# Side-chain changes in a minibinder for a bacterial 6-phosphogluconolactonase

## The starting design and its placement

The starting design was a 90-residue minibinder modelled against a bacterial 6-phosphogluconolactonase, an enzyme of the pentose phosphate pathway. All structures and outcomes described here were computed, and none was measured.

Target sequence: MSVTIRTSDDPVAEAASALTSAIRDALADRQYVTVAVPGGSALAAWSRTAEELGEDLGRVRLTWVDERCVPVADPQSNRGQTHRSTDARAGDELPLWLDDETEGAAIARVRAGLKAWGCALDVSLLGMGPDGHIASLFPNRSWAGDTVMHIADSPKPPPHRMTLTLSMLATAQTSILVATGESKRDAMVALATGDPTLPAGGLPGLTVFTDLDFASGSTT

Starting binder sequence: QKLSPEESEVTYKESIAILHTYFRKKIAEAARAAGNEGYDTDDGGEGEEDSPEVKELRAKNTEFALKFLKMREERAPAEAFAALLAEYKQ

Predicted structure:
């Protein structure tokens, strides 16, 4: 599968534009659209889109691609970051983790919530780490499983996480990845050259927005 | 003795996985040794200048990745892939 890579001076703005368009296109065909978002630097694209969507935001069902198993008030909580980044609120939310929840309870609750939303994403927004991980799916590890799983030993802190599985992320018709800065160069080369150890290579409909300029067998 | 397109793709994927796994580890170690805490975070840090060692490792990774990509396109023999794999670590 080829990956579409778009280099620009403002990849977050370009990703936000693509994200807004993907959501509005999906809303033309259905009453609600399910969107999964990350924490970290890529989250800024969601914040811009959430503010731009206006009344359409009430038709968005928001979830996260992964979550740290920490209280929502913790700076490391992706949901907490999302809420602090914009006052705009989606019509509904499915958190991957609730304060004081157990792993088993979180898995059961998220699976039920995803089932209620049709067991599919319409659009995903993703970041990518310097090691090429997306969500909490890490190179050379298993990404398989039913919709969502708990990670007890994340290579990046904190060790306990909830993550959508690769198969769940792959349900999205549109996947938008933001990767900026030189620290992402090796992961971007690995992705562009089709390295099978990287989970993002398994996502259909993937467009990557970056400020890195490089040549590959795929398009820029 | 060109590989078939299918053989070339399999051999390429095996080779590139080996290459990137090695350099991913070496670059992370070098960045950490240079005090770049960004490689310990999910996002990889903001705007930090790479050490000379990280720049060199990154350049080697890219150089060899492009060589493997060209070998795939040319459907080079398995022996050519093996020779290049023996070379990248020194």
């Amino acid at each position: 599968m080829s990956v579409t890579i778009r280099t620009s001076d403002d990849p977050v703005a370009e990703a936000a534009s693509a994200l807004t368009s993907a959501i509005r296109d999906a809303l033309a065909d259905r009453q609600y659209v399910t969107v999964a978002v990350p924490g970290g630097s890529a989250l800024a694209a969601w914040s811009r889109t959430a503010e731009e969507l206006g009344e359409d935001l009430g038709r968005v069902r928001l979830t996260w691609v992964d979550e740290r198993c920490v209280p929502v008030a913790d700076p490391q909580s992706n949901r907490g970051q999302t809420h602090r980044s914009t006052d705009a609120r989606a019509g509904d939310e499915l958190p991957l983790w609730l304060d004081d929840e157990t792993e088993g309870a979180a898995i059961a609750r998220v699976r039920a919530g995803l089932k209620a939303w049709g067991c599919a994403l319409d659009v995903s927004l993703l970041g990518m780490g310097p090691d090429g991980h997306i969500a909490s799916l890490f190179p050379n590890r298993s990404w398989a499983g039913d919709t969502v799983m708990h990670i007890a030993d994340s290579p990046k802190p904190p060790p306990h996480r909830m993550t959508l599985t690769l198969s769940m992320l792959a349900t999205a018709q549109t996947s938008i990845l933001v990767a900026t800065g030189e620290s992402k160069r090796d992961a971007m080369v690995a992705l562009a050259t089709g390295d099978p150890t990287l989970p993002a290579g398994g996502l259909p409909g993937l467009t990557v927005f970056t400020d890195l300029d490089f040549a590959s067998g795929s398009t820029t | 003795q060109k590989l078939s397109p299918e053989e070339s793709e399999v051999t390429y994927k095996e080779s590139i996985a080996i290459l990137h796994t090695y350099f991913r580890k070496k670059i992370a170690e070098a960045a950490r040794a240079a005090g770049n805490e960004g490689y310990d975070t999910d996002d990889g840090g903001e705007g930090e200048e790479d050490s000379p060692e990280v720049k060199e490792l990154r350049a080697k990774n890219t150089e060899f990745a492009l060589k493997f990509l060209k070998m795939r396109e040319e459907r080079a023999p398995a022996e050519a892939f093996a020779a290049l794999l023996a070379e990248y670590k020194q």

The binder's first helix ran from Tyr12, beside target Thr193, past His20 and Arg24, both touching target Asp195, to Ile27, against target Asp186. In the following loop, binder Asp42 formed salt bridges with target Arg68 and Arg161, and binder Asp43 paired with target Lys184. From the second helix, binder Arg58 reached target Asp186. Each trial altered the current lead, initially this design, and was compared with it.

## Helix positions facing target Thr193 and Pro196

Trial 1 changed leucine 69 to phenylalanine and gave a large predicted loss. This second-helix leucine had no steady target contact, and the ring only grazed target Thr193, while binder Arg24 lost its packing on target Pro139. The extra bulk may have disturbed how the helices sat.

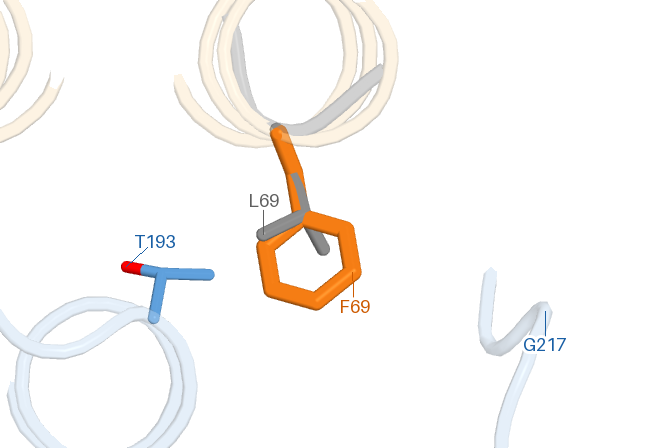
Leucine 69 to phenylalanine near target Thr193 and Gly217, with the old side chain gray, the new one orange and target residues blue. Dashes in these pictures mark polar contacts in a single prediction; the text counts only contacts that most of the models share.

In trial 2, alanine 17 to glycine made a poorer predicted binder. The alanine, in the first helix, had rested on target Pro196, whereas glycine only brushed target residues 195 to 197. Removing the methyl group probably cost both a small nonpolar contact and some helix stability.

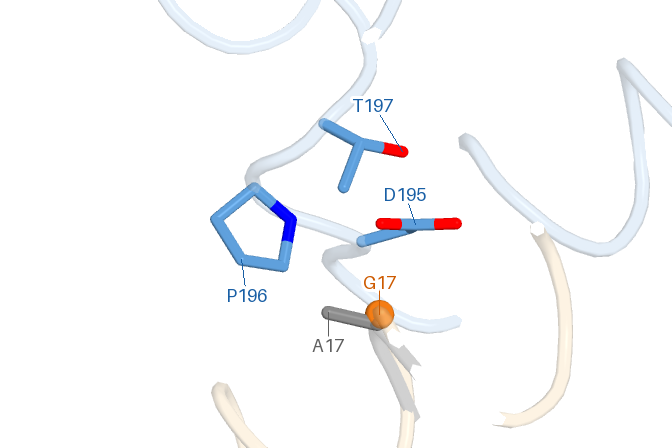
Alanine 17 to glycine beside target Asp195, Pro196 and Thr197.

## The binder's acidic loop

Trial 3 combined aspartate 40 to alanine with aspartate 42 to asparagine, for a large predicted loss. Position 40 was marginal to the interface before and after. Asp42, however, had bridged target Arg68 and Arg161 and hydrogen-bonded to target His133, and neutral asparagine kept none of this. Binder Asp43 also lost its salt bridge to target Lys184. The missing charge at 42 was the likelier cause, although neither change was isolated.

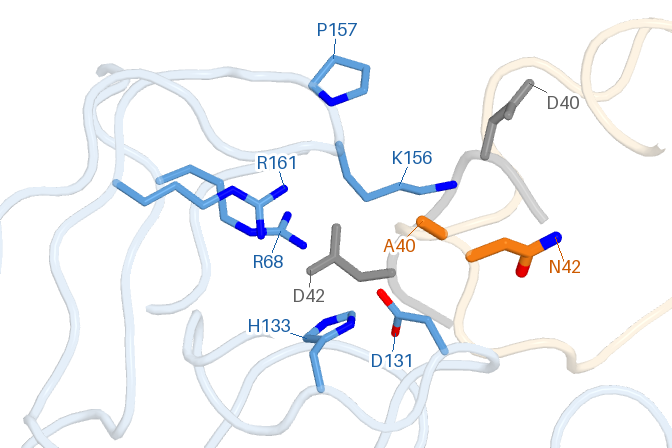
Aspartate 40 to alanine and aspartate 42 to asparagine, with target Arg68, His133, Lys156 and Arg161.

Aspartate 42 to tyrosine with aspartate 43 to histidine, in trial 4, produced a much poorer predicted binder. The variant could not be placed reliably on the target. Rings had replaced both carboxylates at this basic site, so lost charge pairing and crowding were each plausible.

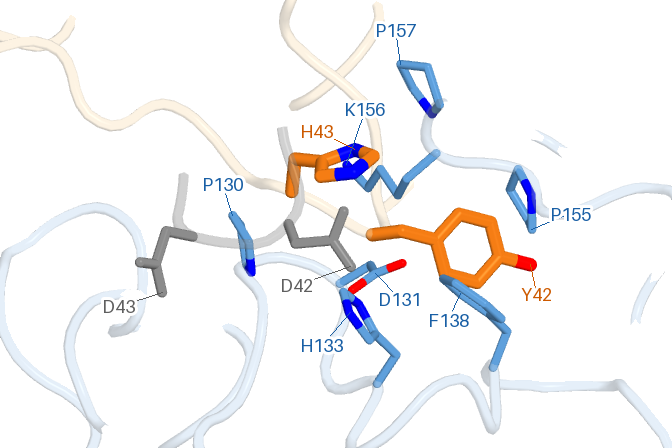
Aspartate 42 to tyrosine and aspartate 43 to histidine, laid onto the earlier design's pose near target Asp131, His133 and Lys156.

## Side chains along the binder's helices

Trial 5, asparagine 61 to histidine, gave a predicted gain and became the current lead. The asparagine, in the second helix, had scarcely reached target Asp186; histidine packed on both Asp186 and Val189. Its ring seemed to suit this partly polar, partly nonpolar surface. Binder His20 now also met target Val189, Tyr39 hydrogen-bonded to target Asp186, and Leu69 packed on target Thr193 as Tyr12 ceased to.

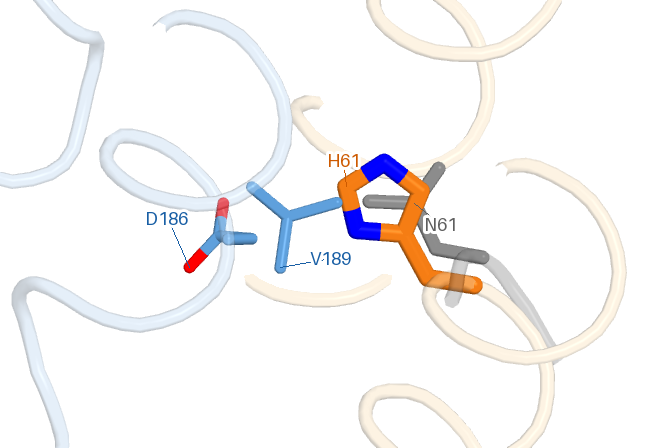
Asparagine 61 to histidine beside target Asp186 and Val189.

With leucine 19 to phenylalanine, trial 6 yielded a better predicted binder, and the change was carried forward. Neither residue at this first-helix position touched the target consistently, so the contacts did not explain the result. Improved packing within the binder was one possibility.

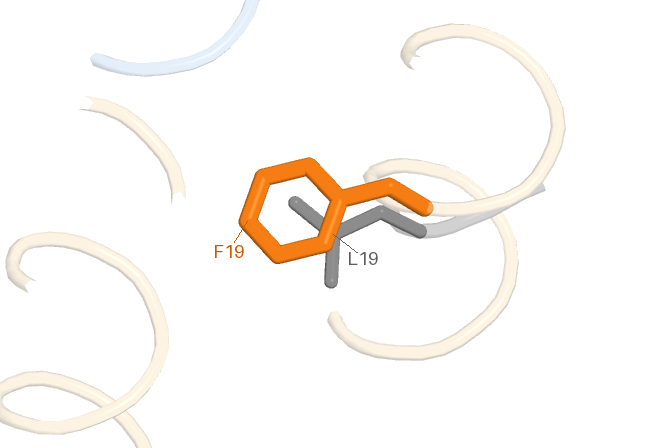
Leucine 19 to phenylalanine, with no target residue close enough to be drawn.

## The binder's loop and its flanking helices

Trial 7 paired aspartate 40 to lysine with leucine 69 to isoleucine and brought a large predicted loss. Lysine, like aspartate, only skimmed target Lys156 and Pro157, while isoleucine loosened the packing on target Thr193. A positive charge near Lys156, or a β-branched residue in the helix, could have been responsible.

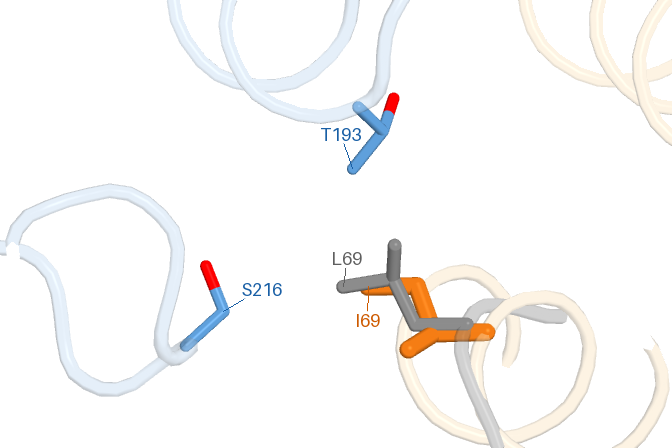
Leucine 69 to isoleucine near target Thr193 and Ser216.

Threonine 41 to tyrosine with aspartate 43 to serine made trial 8 a much poorer predicted binder. Tyrosine packed on target Pro157, where threonine had only grazed target Pro130 and Lys156. Serine kept neither the aspartate's hydrogen bonds to target Ser41 nor its salt bridge to Lys184. That loss may have outweighed the new packing, though the tyrosine could also have displaced the loop.

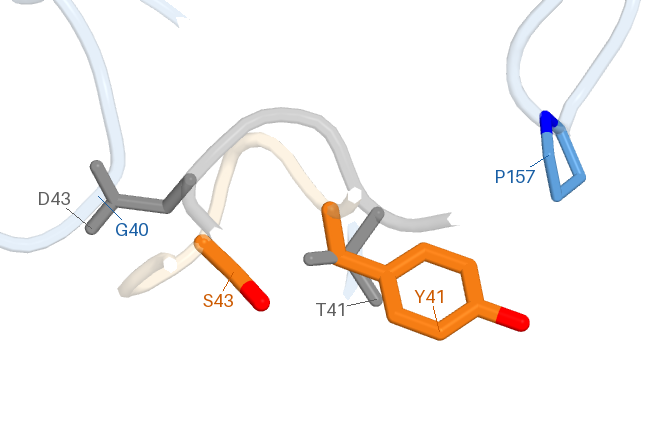
Threonine 41 to tyrosine and aspartate 43 to serine near target Gly40 and Pro157, with the old binder laid onto the new pose.

A large predicted loss followed isoleucine 27 to proline in trial 9. Isoleucine had packed on target Asp186, and the variant had no dependable placement. Proline lacks the backbone hydrogen needed for helical hydrogen bonding and probably distorted the first helix.

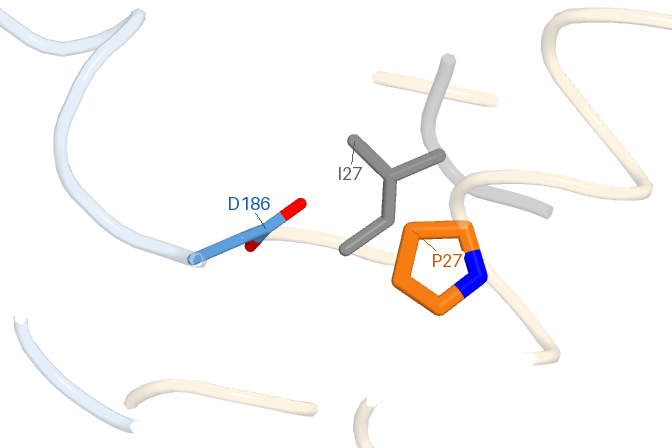
Isoleucine 27 to proline beside target Asp186.

Trial 10, tyrosine 12 to phenylalanine with aspartate 42 to glycine, was a much poorer predicted binder. Its position on the target was uncertain. Tyr12 had hydrogen-bonded to the backbone of target Thr193, and phenylalanine lacks its hydroxyl; glycine removed the carboxylate that paired with target Arg68 and Arg161. Their separate costs could not be determined.

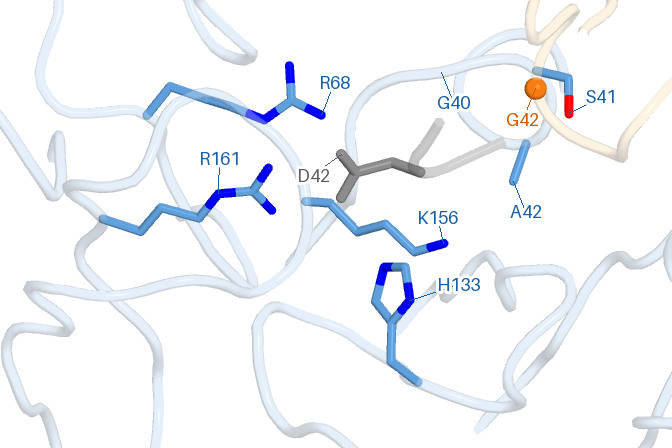
Aspartate 42 to glycine, laid onto the earlier design's pose near target Arg68, His133 and Arg161.

In trial 11, isoleucine 27 to lysine caused a predicted loss. Lysine exchanged packing on target Asp186 for a salt bridge, but binder Ile16 slid from target Gly194, Asp195 and Pro196 toward Thr193. The new ion pair apparently did not compensate for the altered fit along the helix.

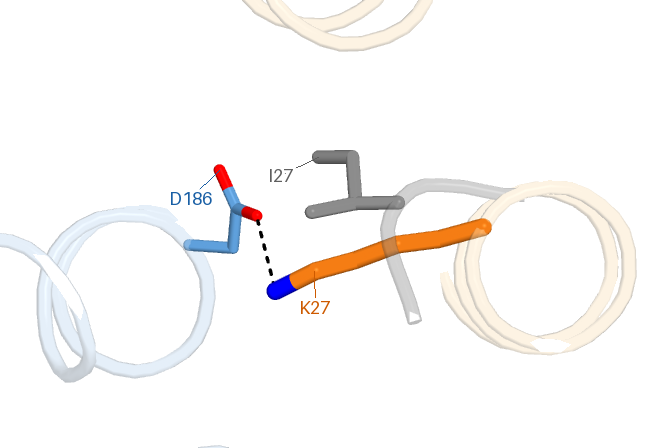
Isoleucine 27 to lysine beside target Asp186.

Aspartate 40 to tyrosine left predicted binding about the same in trial 12, and was not retained. Both residues made only glancing contact with target Lys156 and Pro157, although binder Thr41 gained a backbone hydrogen bond to Lys156. The negative charge at 40 thus appeared dispensable.

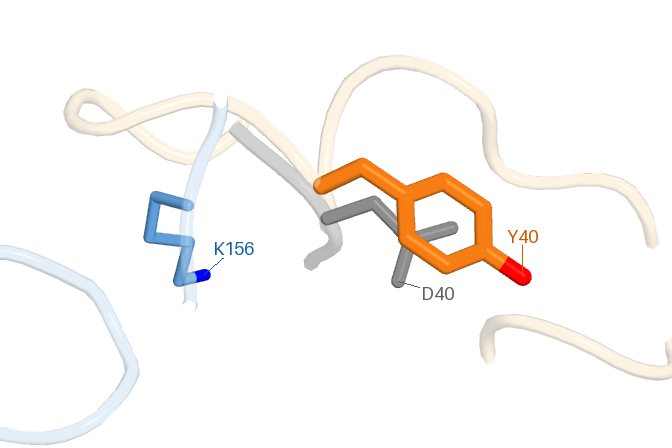
Aspartate 40 to tyrosine near target Lys156.

Trial 13 shortened leucine 69 to alanine, giving a poorer predicted binder. Alanine no longer reached target Thr193. Together with the phenylalanine result, this suggested that leucine's size and shape suited the position, whether against the target or within the binder.

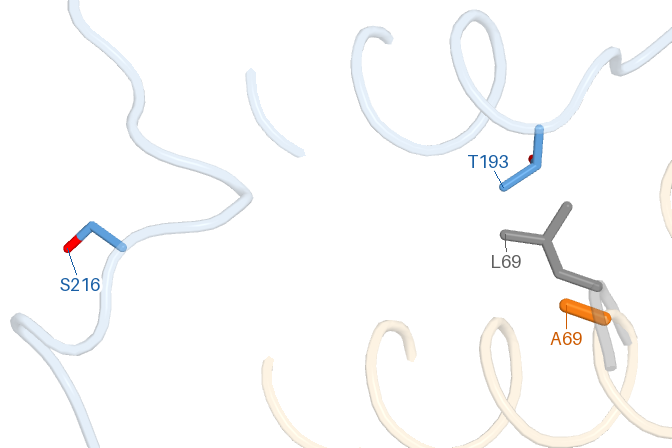
Leucine 69 to alanine near target Thr193 and Ser216.

Tyrosine 39 to leucine, in trial 14, made no appreciable predicted difference, and the current lead stood. Leucine preserved the loop's packing on target Pro130 and Ser183 and its backbone hydrogen bond to Lys156. The hydrogen bond to target Asp186 disappeared, and had presumably contributed little.

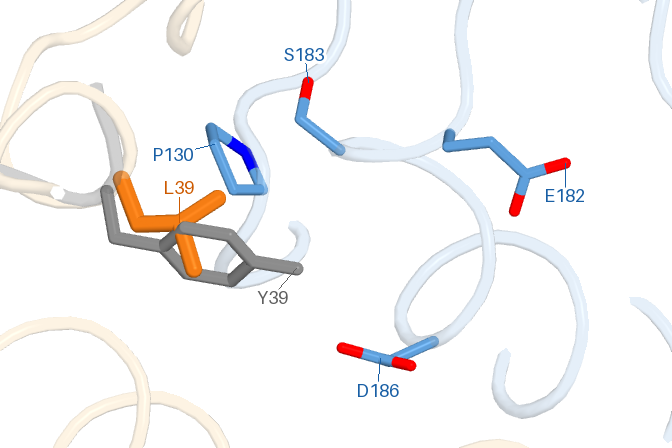
Tyrosine 39 to leucine among target Pro130, Ser183 and Asp186.

## The surface around target Asp186 and the interface margins

Trial 15 joined phenylalanine 23 to asparagine with methionine 71 to leucine, and the resulting predicted gain made it the current lead. Phenylalanine had made no steady target contact, whereas asparagine hydrogen-bonded from the first helix to target Asp186, on which binder Arg58 also gained packing. Position 71, in the second helix, stayed clear of the target. An amide is a natural partner for a carboxylate, but the leucine may have helped internally, so credit belonged to the pair.

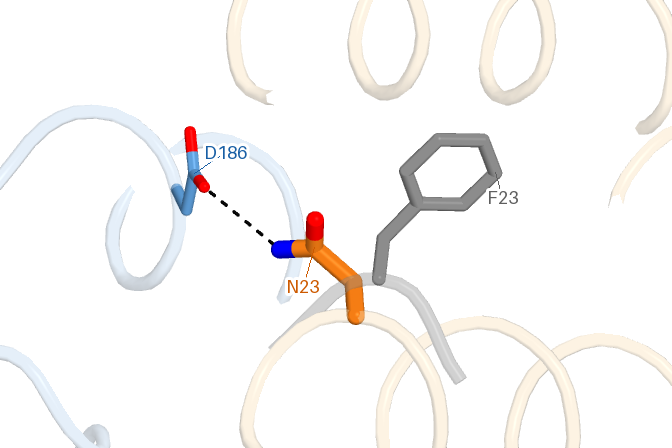
Phenylalanine 23 to asparagine beside target Asp186.

Arginine 24 to phenylalanine made trial 16 a poorer predicted binder. Arginine had formed a salt bridge with target Asp195 and a hydrogen bond to Thr197. The ring instead packed on target Asp131, Asp186, Ala187 and Ala190, probably a poor substitute for positive charge in such acidic surroundings.

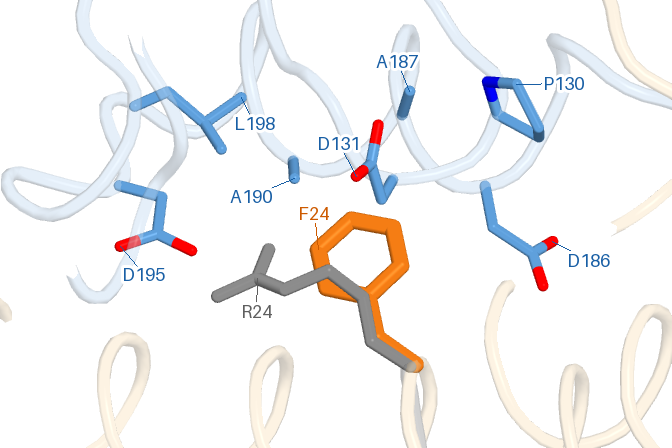
Arginine 24 to phenylalanine among target Asp131, Asp186, Ala190 and Asp195.

In trial 17, leucine 66 to glutamine gave essentially unchanged predicted binding and was not adopted. Glutamine reached from the second helix to target Gly217, where leucine had made no lasting contact. Touching this segment near the target's C-terminus seemed to add little.

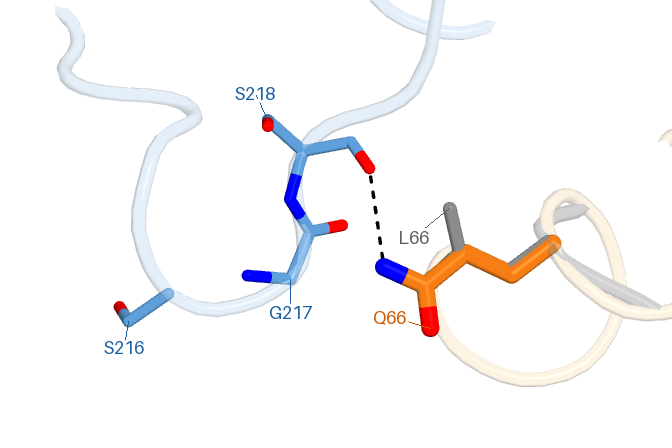
Leucine 66 to glutamine near target Ser216, Gly217 and Ser218.

Trial 18, aspartate 40 to asparagine, brought neither a predicted gain nor a loss, so aspartate stayed. Asparagine likewise only brushed the target's loop around Lys156, and binder Arg58 lost its packing on target Asp186. As with tyrosine, a neutral residue was tolerated here.

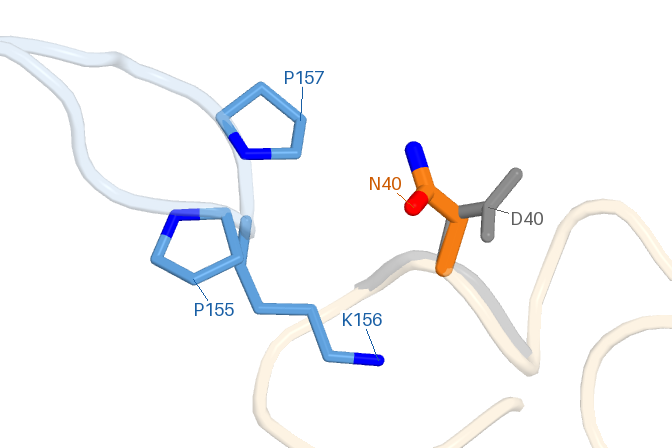
Aspartate 40 to asparagine near target Pro155, Lys156 and Pro157.

## The resulting interface

The best design overall came from trial 15 and carried leucine 19 to phenylalanine, phenylalanine 23 to asparagine, asparagine 61 to histidine and methionine 71 to leucine. It was a far better predicted binder than the start, with a confidently modelled interface.

Final binder sequence: QKLSPEESEVTYKESIAIFHTYNRKKIAEAARAAGNEGYDTDDGGEGEEDSPEVKELRAKHTEFALKFLKLREERAPAEAFAALLAEYKQ

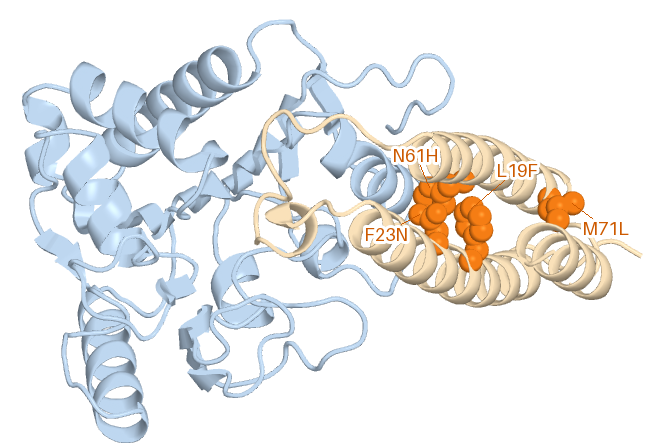
The whole final complex, with the target pale blue, the binder pale orange and side chains differing from the start as orange spheres.

The predictions favored carboxylates at binder positions 42 and 43, facing target Arg68, Arg161, His133, Ser41 and Lys184. Every variant lacking either showed a large predicted loss, although each contained two changes. Opposite target Asp195 they favored arginine at 24. Around target Asp186 and Val189 they favored histidine at 61 and isoleucine at 27, with Asn23 and Arg58 supplying polar partners in the best model.

Nonpolar contacts were best served by alanine at 17 on target Pro196 and leucine at 69 on target Thr193, while phenylalanine at 19 helped without touching the target. Binder positions 39, 40 and 66 tolerated the single changes tried. The predictions argued against glycine at 17, proline or lysine at 27, phenylalanine at 24, a larger or smaller residue at 69, and giving up the loop's salt bridges.